# Recognition of bacterial peptide deformylase by a helical minibinder

The target was bacterial peptide deformylase, the enzyme that removes the formyl group from newly made proteins.

Target sequence: MAILAISKLGNPILRQKAVPLTPAEIKKASFQQLIDDMFETMYDEPGIGLAAPQVGRSQQLVVMDCPGEGGFPKTVLINPTIQFYGPEQVEGWEGCLSVDGLRGKVTRPSTVRVTGLDRNAKPFDFEASGLYAVCIQHELDHLIGKLFIDRMTDFSTLTQMDEFQKYWQKEPASVI

Starting binder, 78 residues: MMSRRERRREARELIRELRRIMRESTDFSDVIPELAYLVRRLRAVSRSDRRMRREARRAIRRLIARMSYRELISLVYF

The binder's second and third helices lay against the target's E40–P46 stretch and D65–P67 loop, presenting the arginines R43, R57 and R61 to acidic side chains. Its fourth helix met target W93 and the region around F164. Its tail, V76 to F78, formed backbone hydrogen bonds with the target and placed the terminal phenyl ring among target I48, V134 and H138.

All structures and binding outcomes described here were computed from models of the complex, and none was measured. Each trial applied binder mutations to the running best, initially the starting design.

## 1. R43Y and A65I

R43→Y replaced an arginine that formed salt bridges with target D44 and E45, and A65→I enlarged an alanine resting on target P67. The design ranked far lower and was dropped. The tyrosine lay against target D44 and P46 but could form no salt bridge, while the isoleucine extended to target G68. Binder I60 also lost target P46, so lost charge pairing and crowding may both have contributed.

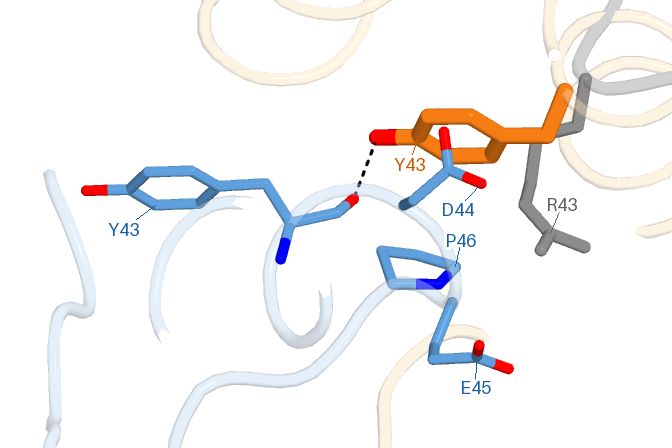
R43→Y near target Y43, D44, E45 and P46, with the old side chain gray, the new one orange and target residues blue. Here and below, any dashes link polar atoms that lie close in one sampled model; the description keeps to bonds found in a majority of the models.

## 2. A65K and R70T

A65→K lengthened the residue on target P67, while R70→T shortened one that touched target E171 and hydrogen-bonded to its backbone. Computed binding was essentially unchanged, and the running best stayed. The lysine shifted to target G68, and the threonine bonded to the backbone of target Q169. One contact seems to have substituted for another at each site.

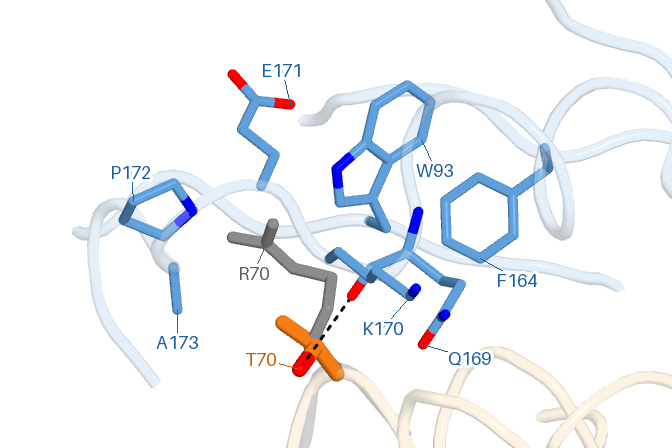
R70→T beside target W93, F164 and Q169–A173.

## 3. S29E and F78M

S29→E altered a loop residue whose backbone bonded to target Q169. F78→M replaced the ring lying among target I48, E94, L131, V134 and H138. The design ranked about level and was not adopted. The glutamate touched target K170, and the methionine kept most of the ring's neighbours, exchanging L131 for C135. A long, flexible hydrophobic chain could apparently fill much the same space.

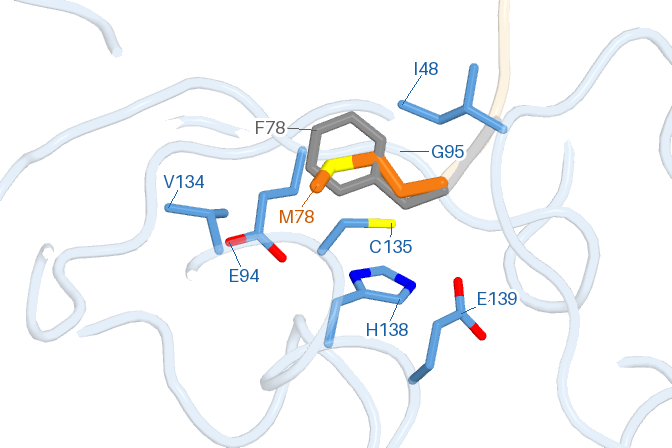
F78→M among target I48, E94, G95, V134, C135 and H138.

## 4. Y69E and L75H

Y69→E removed a tyrosine that lay against target G92, L131 and I176 and bonded to the W93 backbone. L75→H changed a residue that only grazed target P46. The calculation disfavored the pair, which was discarded. The histidine remained peripheral, but the glutamate kept only target L131. A carboxylate was probably a poor substitute for a ring on this largely nonpolar patch.

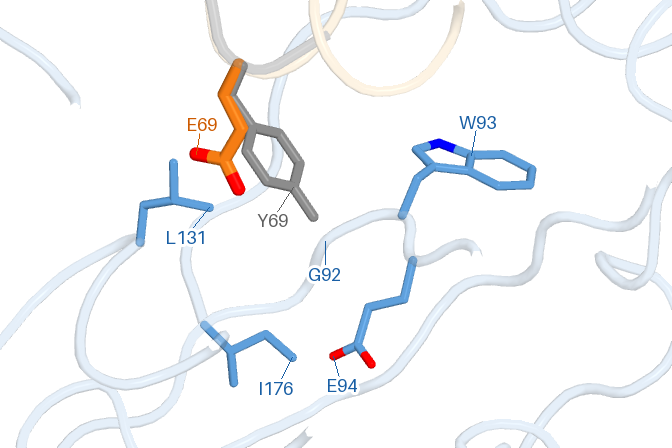
Y69→E near target G92, W93, E94, L131 and I176.

## 5. R61E and V76M

R61→E reversed a charge paired with target D65, at a residue that also contacted target Y43 and P67. V76→M lengthened a side chain on target P46 and I48. Computed binding went down sharply, leaving the running best in place. The methionine kept the valine's contacts and added target G47, whereas the glutamate scarcely reached the target. Placing an acid opposite D65 was the likelier cause.

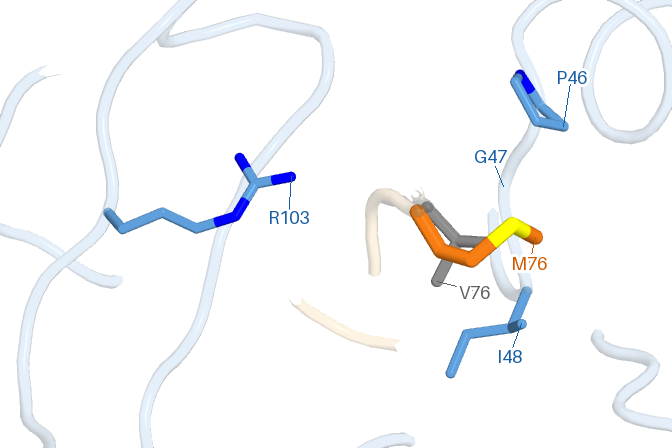
V76→M beside target P46, G47, I48 and R103.

## 6. R53I and R61F

R53→I replaced an arginine at the fringe of target D44, and R61→F put a ring in place of the partner of target D65. The design was inferior by the score and was set aside. The isoleucine made no lasting contact. The phenylalanine still lay against target Y43, D65 and P67 but lacked the salt bridge and hydrogen bond, suggesting that filling this space was not enough.

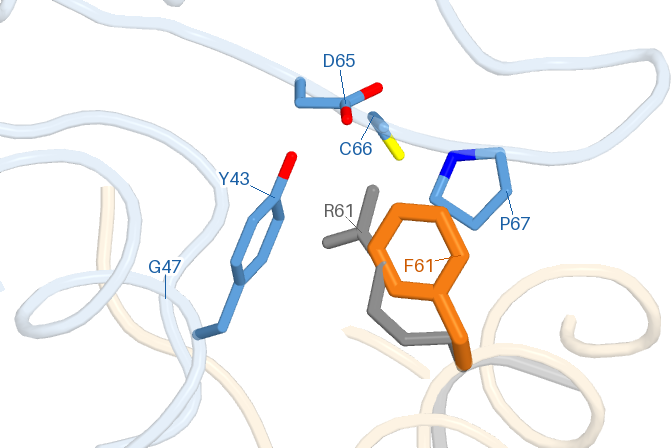
R61→F against target Y43, G47, D65, C66 and P67.

## 7. P33R and Y77G

P33→R changed a proline with no stable target contact. Y77→G removed a side chain that touched target C96, L97 and R103 and hydrogen-bonded to D100. The pair was predicted to boost binding and became the running best.

The arginine reached target Q165, the glycine preserved the backbone bonds to target P46 and I48, and binder S74 and V76 gained contacts. Glycine may have let the tail settle more comfortably, or removing proline may have helped the second helix. The two effects could not be separated.

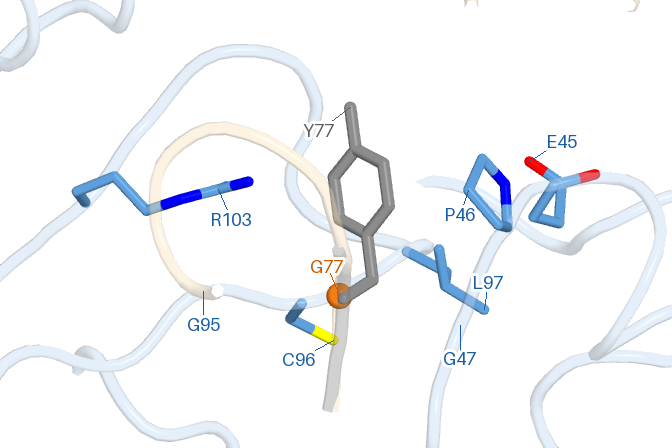
Y77→G near target E45–G47, G95–L97 and R103.

## 8. R43K and G77K

R43→K kept the positive charge facing target D44 and E45, while G77→K added a side chain where only the backbone had bonded to target P46 and I48. The design ranked lower and was not retained. Lysine 43 kept the salt bridge to E45 but not to D44, perhaps because it lacked arginine's broad guanidinium group. Lysine 77 reached target C96 and L97, but binder V76 lost target G47.

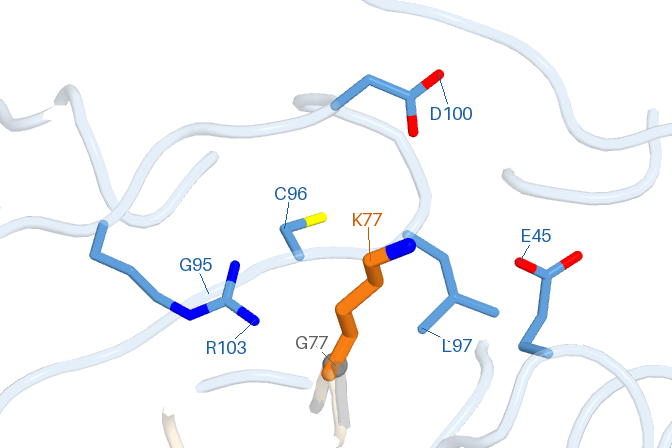
G77→K near target E45, G95–L97, D100 and R103.

## 9. A65V and F78L

A65→V added branching against target P67, and F78→L shortened the residue reaching target L131 and V134. The mutations were predicted to diminish binding and were dropped. The valine added target G68, but the leucine lost both L131 and V134. Unlike methionine, which had kept V134, leucine may have been too short to fill the site.

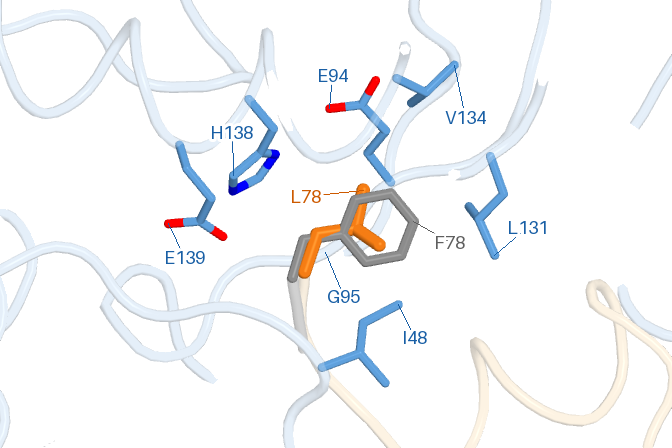
F78→L among target I48, E94, G95, L131, V134 and H138.

## 10. R43E and F78K

R43→E reversed the charge facing target D44 and E45. F78→K introduced a charge where the ring had met target I48, L131 and V134. The design was far inferior by the score and was rejected. The modelled binding position was too uncertain to assign contacts. Repulsion between acids and burial of a lysine were both plausible causes.

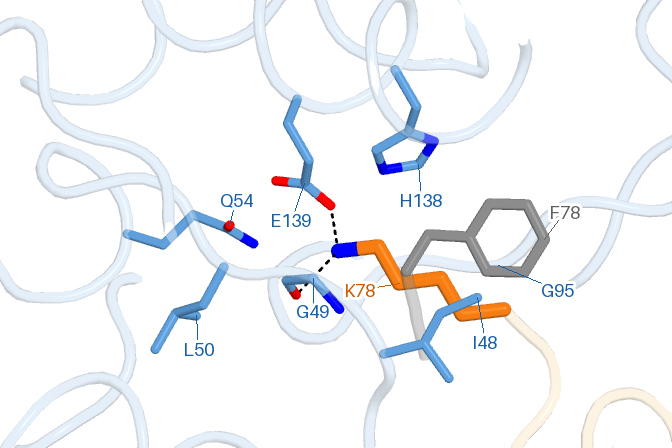
F78→K with target I48–L50, Q54, G95, H138 and E139.

## 11. E71P and S74D

E71→P placed proline in the fourth helix, at a residue that only brushed target Q169. S74→D replaced a serine hydrogen-bonded to target Q165 and Q169. The calculation strongly disfavored this design, so the running best stood. The proline had no lasting contact, and the aspartate kept both partners while adding target M161 and F164. Binder Y69 and R70, however, lost contacts. Proline may have distorted the helix, or the new charge may have sat poorly beside nonpolar groups.

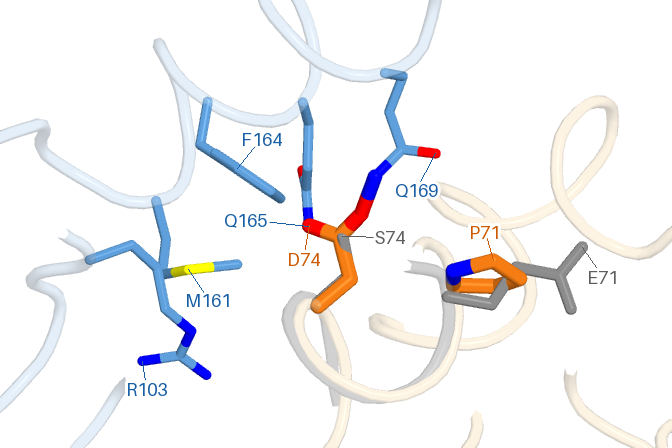
S74→D and E71→P, with target R103, M161, F164, Q165 and Q169.

## 12. R70Y and L75R

R70→Y replaced an arginine that now lay against target W93, F164 and Q169 and bonded to the nearby target backbone. L75→R changed the leucine at the edge of target P46. Computed binding went down steeply, and neither mutation was kept. The tyrosine bonded to target E171 but lost F164 and the bonds to the backbone. The new arginine approached target R103, so like-charge repulsion was another possible cost.

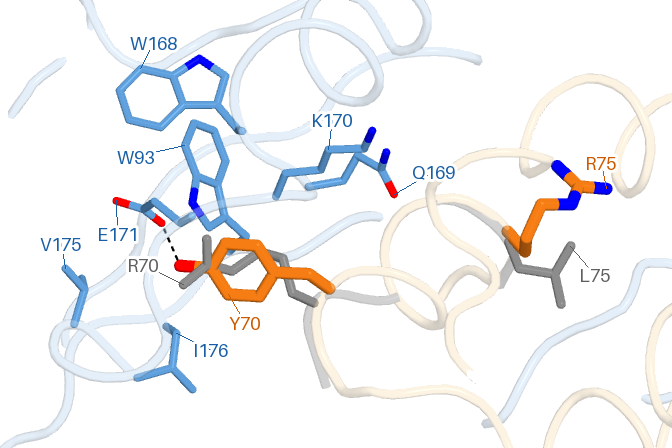
R70→Y and L75→R, with target W93, W168–E171, V175 and I176.

## 13. V39P and R43E

V39→P put proline into the second helix where valine had rested on target P46, and R43→E again reversed the charge facing target D44 and E45. The design ranked much lower and was abandoned. The proline only skimmed E45, the glutamate had no stable partner, and binder D30, R33 and R47 lost contacts. Helix distortion and repulsion could each have displaced this part of the binder.

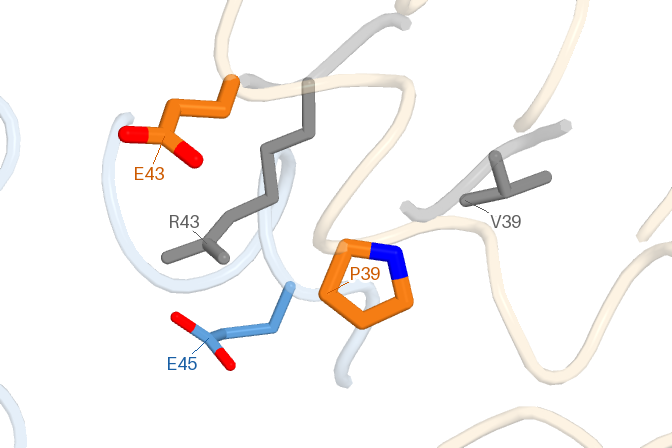
R43→E and V39→P near target E45, with the old binder overlaid on the new pose.

## 14. R57H and R70N

R57→H replaced an arginine paired with target E40 and resting on target Y43. R70→N shortened the residue against target W93, F164 and Q169. The design was superior by the score and became the running best.

The histidine kept target Y43 and hydrogen-bonded to target D44. The asparagine kept target F164 and bonded to the backbone of Q169 and E171, while binder Y69 gained packing against target W93. Compact polar groups may have fitted these sites more economically than long arginines, although neither mutation was tested alone.

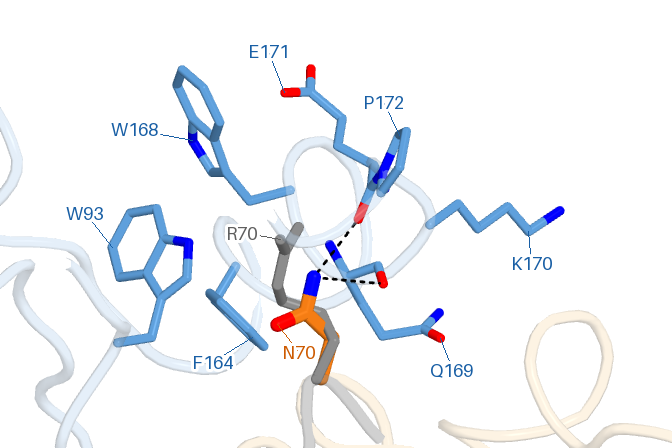
R70→N beside target W93, F164 and W168–P172.

## 15. R47H and I73M

R47→H altered an arginine that formed a salt bridge with target D44, and I73→M changed a residue nestled among target W93, R103 and F164. Computed binding held roughly steady, and the running best remained. The histidine hardly reached D44, suggesting that this salt bridge was dispensable. The methionine kept W93 and F164, trading side-chain contact with R103 for target E94.

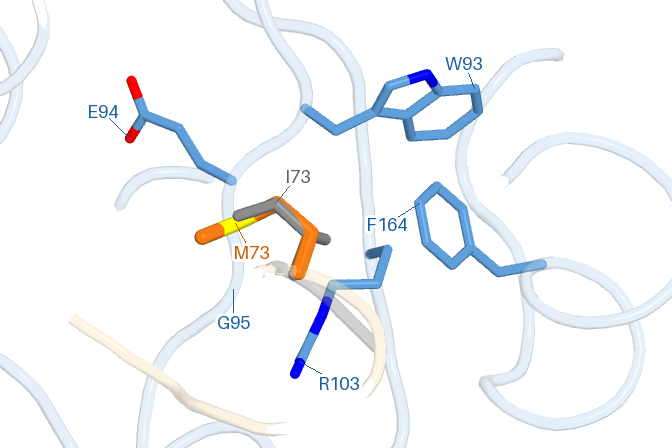
I73→M among target W93, E94, G95, R103 and F164.

## 16. R61E and I73V

R61→E again placed an acid where arginine had paired with target D65, and I73→V trimmed the side chain against target W93, R103 and F164. The pair was disfavored by the calculation and was not carried forward. The valine kept all those neighbours, but the glutamate retained only target P67, and binder H57 lost target D44. As before, the charge reversal was the more probable cause.

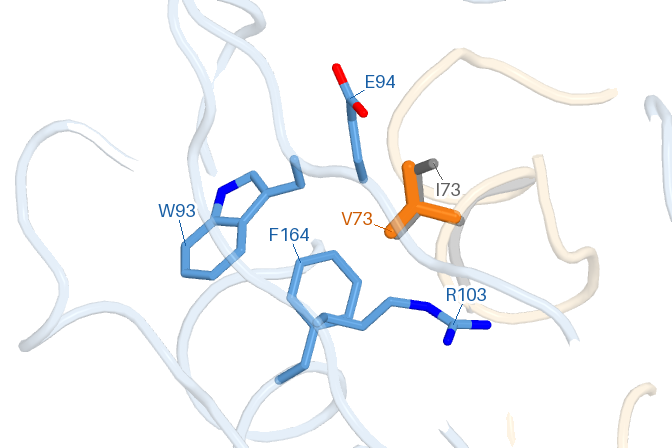
I73→V among target W93, E94, R103 and F164.

## 17. S48D and I73M

S48→D changed a loop serine with no persistent target contact, and I73→M revisited the site among target W93, R103 and F164. The design was comparable by the score and did not displace the running best. The aspartate stayed clear of the target, and the methionine repeated its earlier contacts, supporting the view that it was tolerated without advantage.

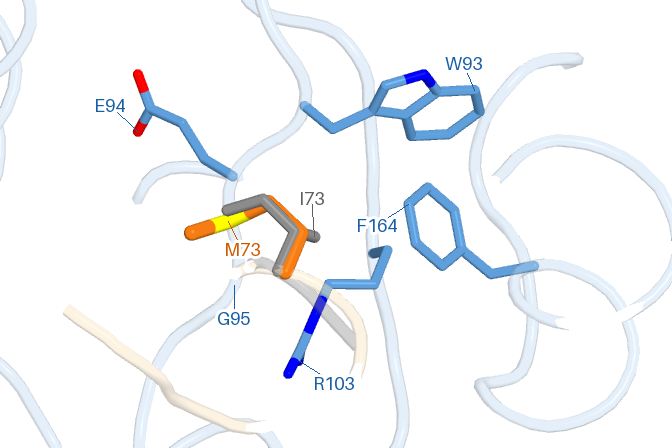
I73→M beside target W93, E94, G95, R103 and F164.

## What the predictions favor

The best design overall came from trial 14 and carried P33→R, Y77→G, R57→H and R70→N. It ranked higher than the start, and its interface was modelled with confidence.

Final binder: MMSRRERRREARELIRELRRIMRESTDFSDVIRELAYLVRRLRAVSRSDRRMRREAHRAIRRLIARMSYNELISLVGF

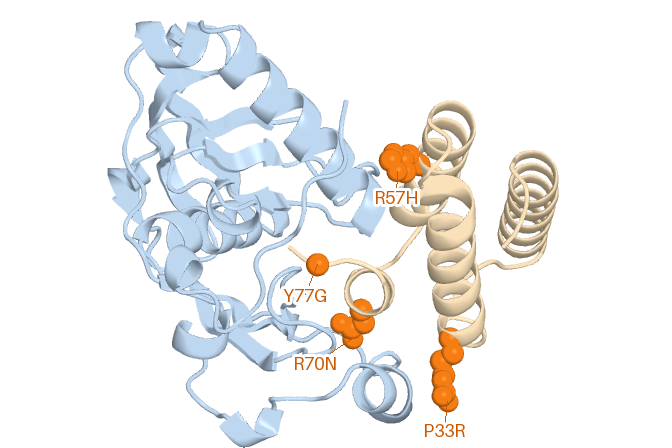
The final complex, with the target pale blue, the binder pale orange and side chains differing from the start as orange spheres.

Because mutations came in pairs, preferences at single positions remain inferences. The predictions favor arginine at binder positions 43 and 61, facing target D44/E45 and D65. Every design that replaced either ranked lower. They also favor a large hydrophobic residue at 78, phenylalanine or methionine, reaching target V134, and a tail whose backbone bonds to target P46, I48 and G95.

Around target W93 and F164, the calculations support tyrosine at binder position 69, a compact polar residue at 70, and isoleucine or methionine at 73. Glycine at 77 was favored together with arginine at 33, as was histidine at 57 together with asparagine at 70.

The predictions argue against acids at 43, 61 or 69 and a charged or shorter side chain at 78. With less certainty, they also discourage branched residues at 65, a bulky ring at 70 and proline within the contacting helices.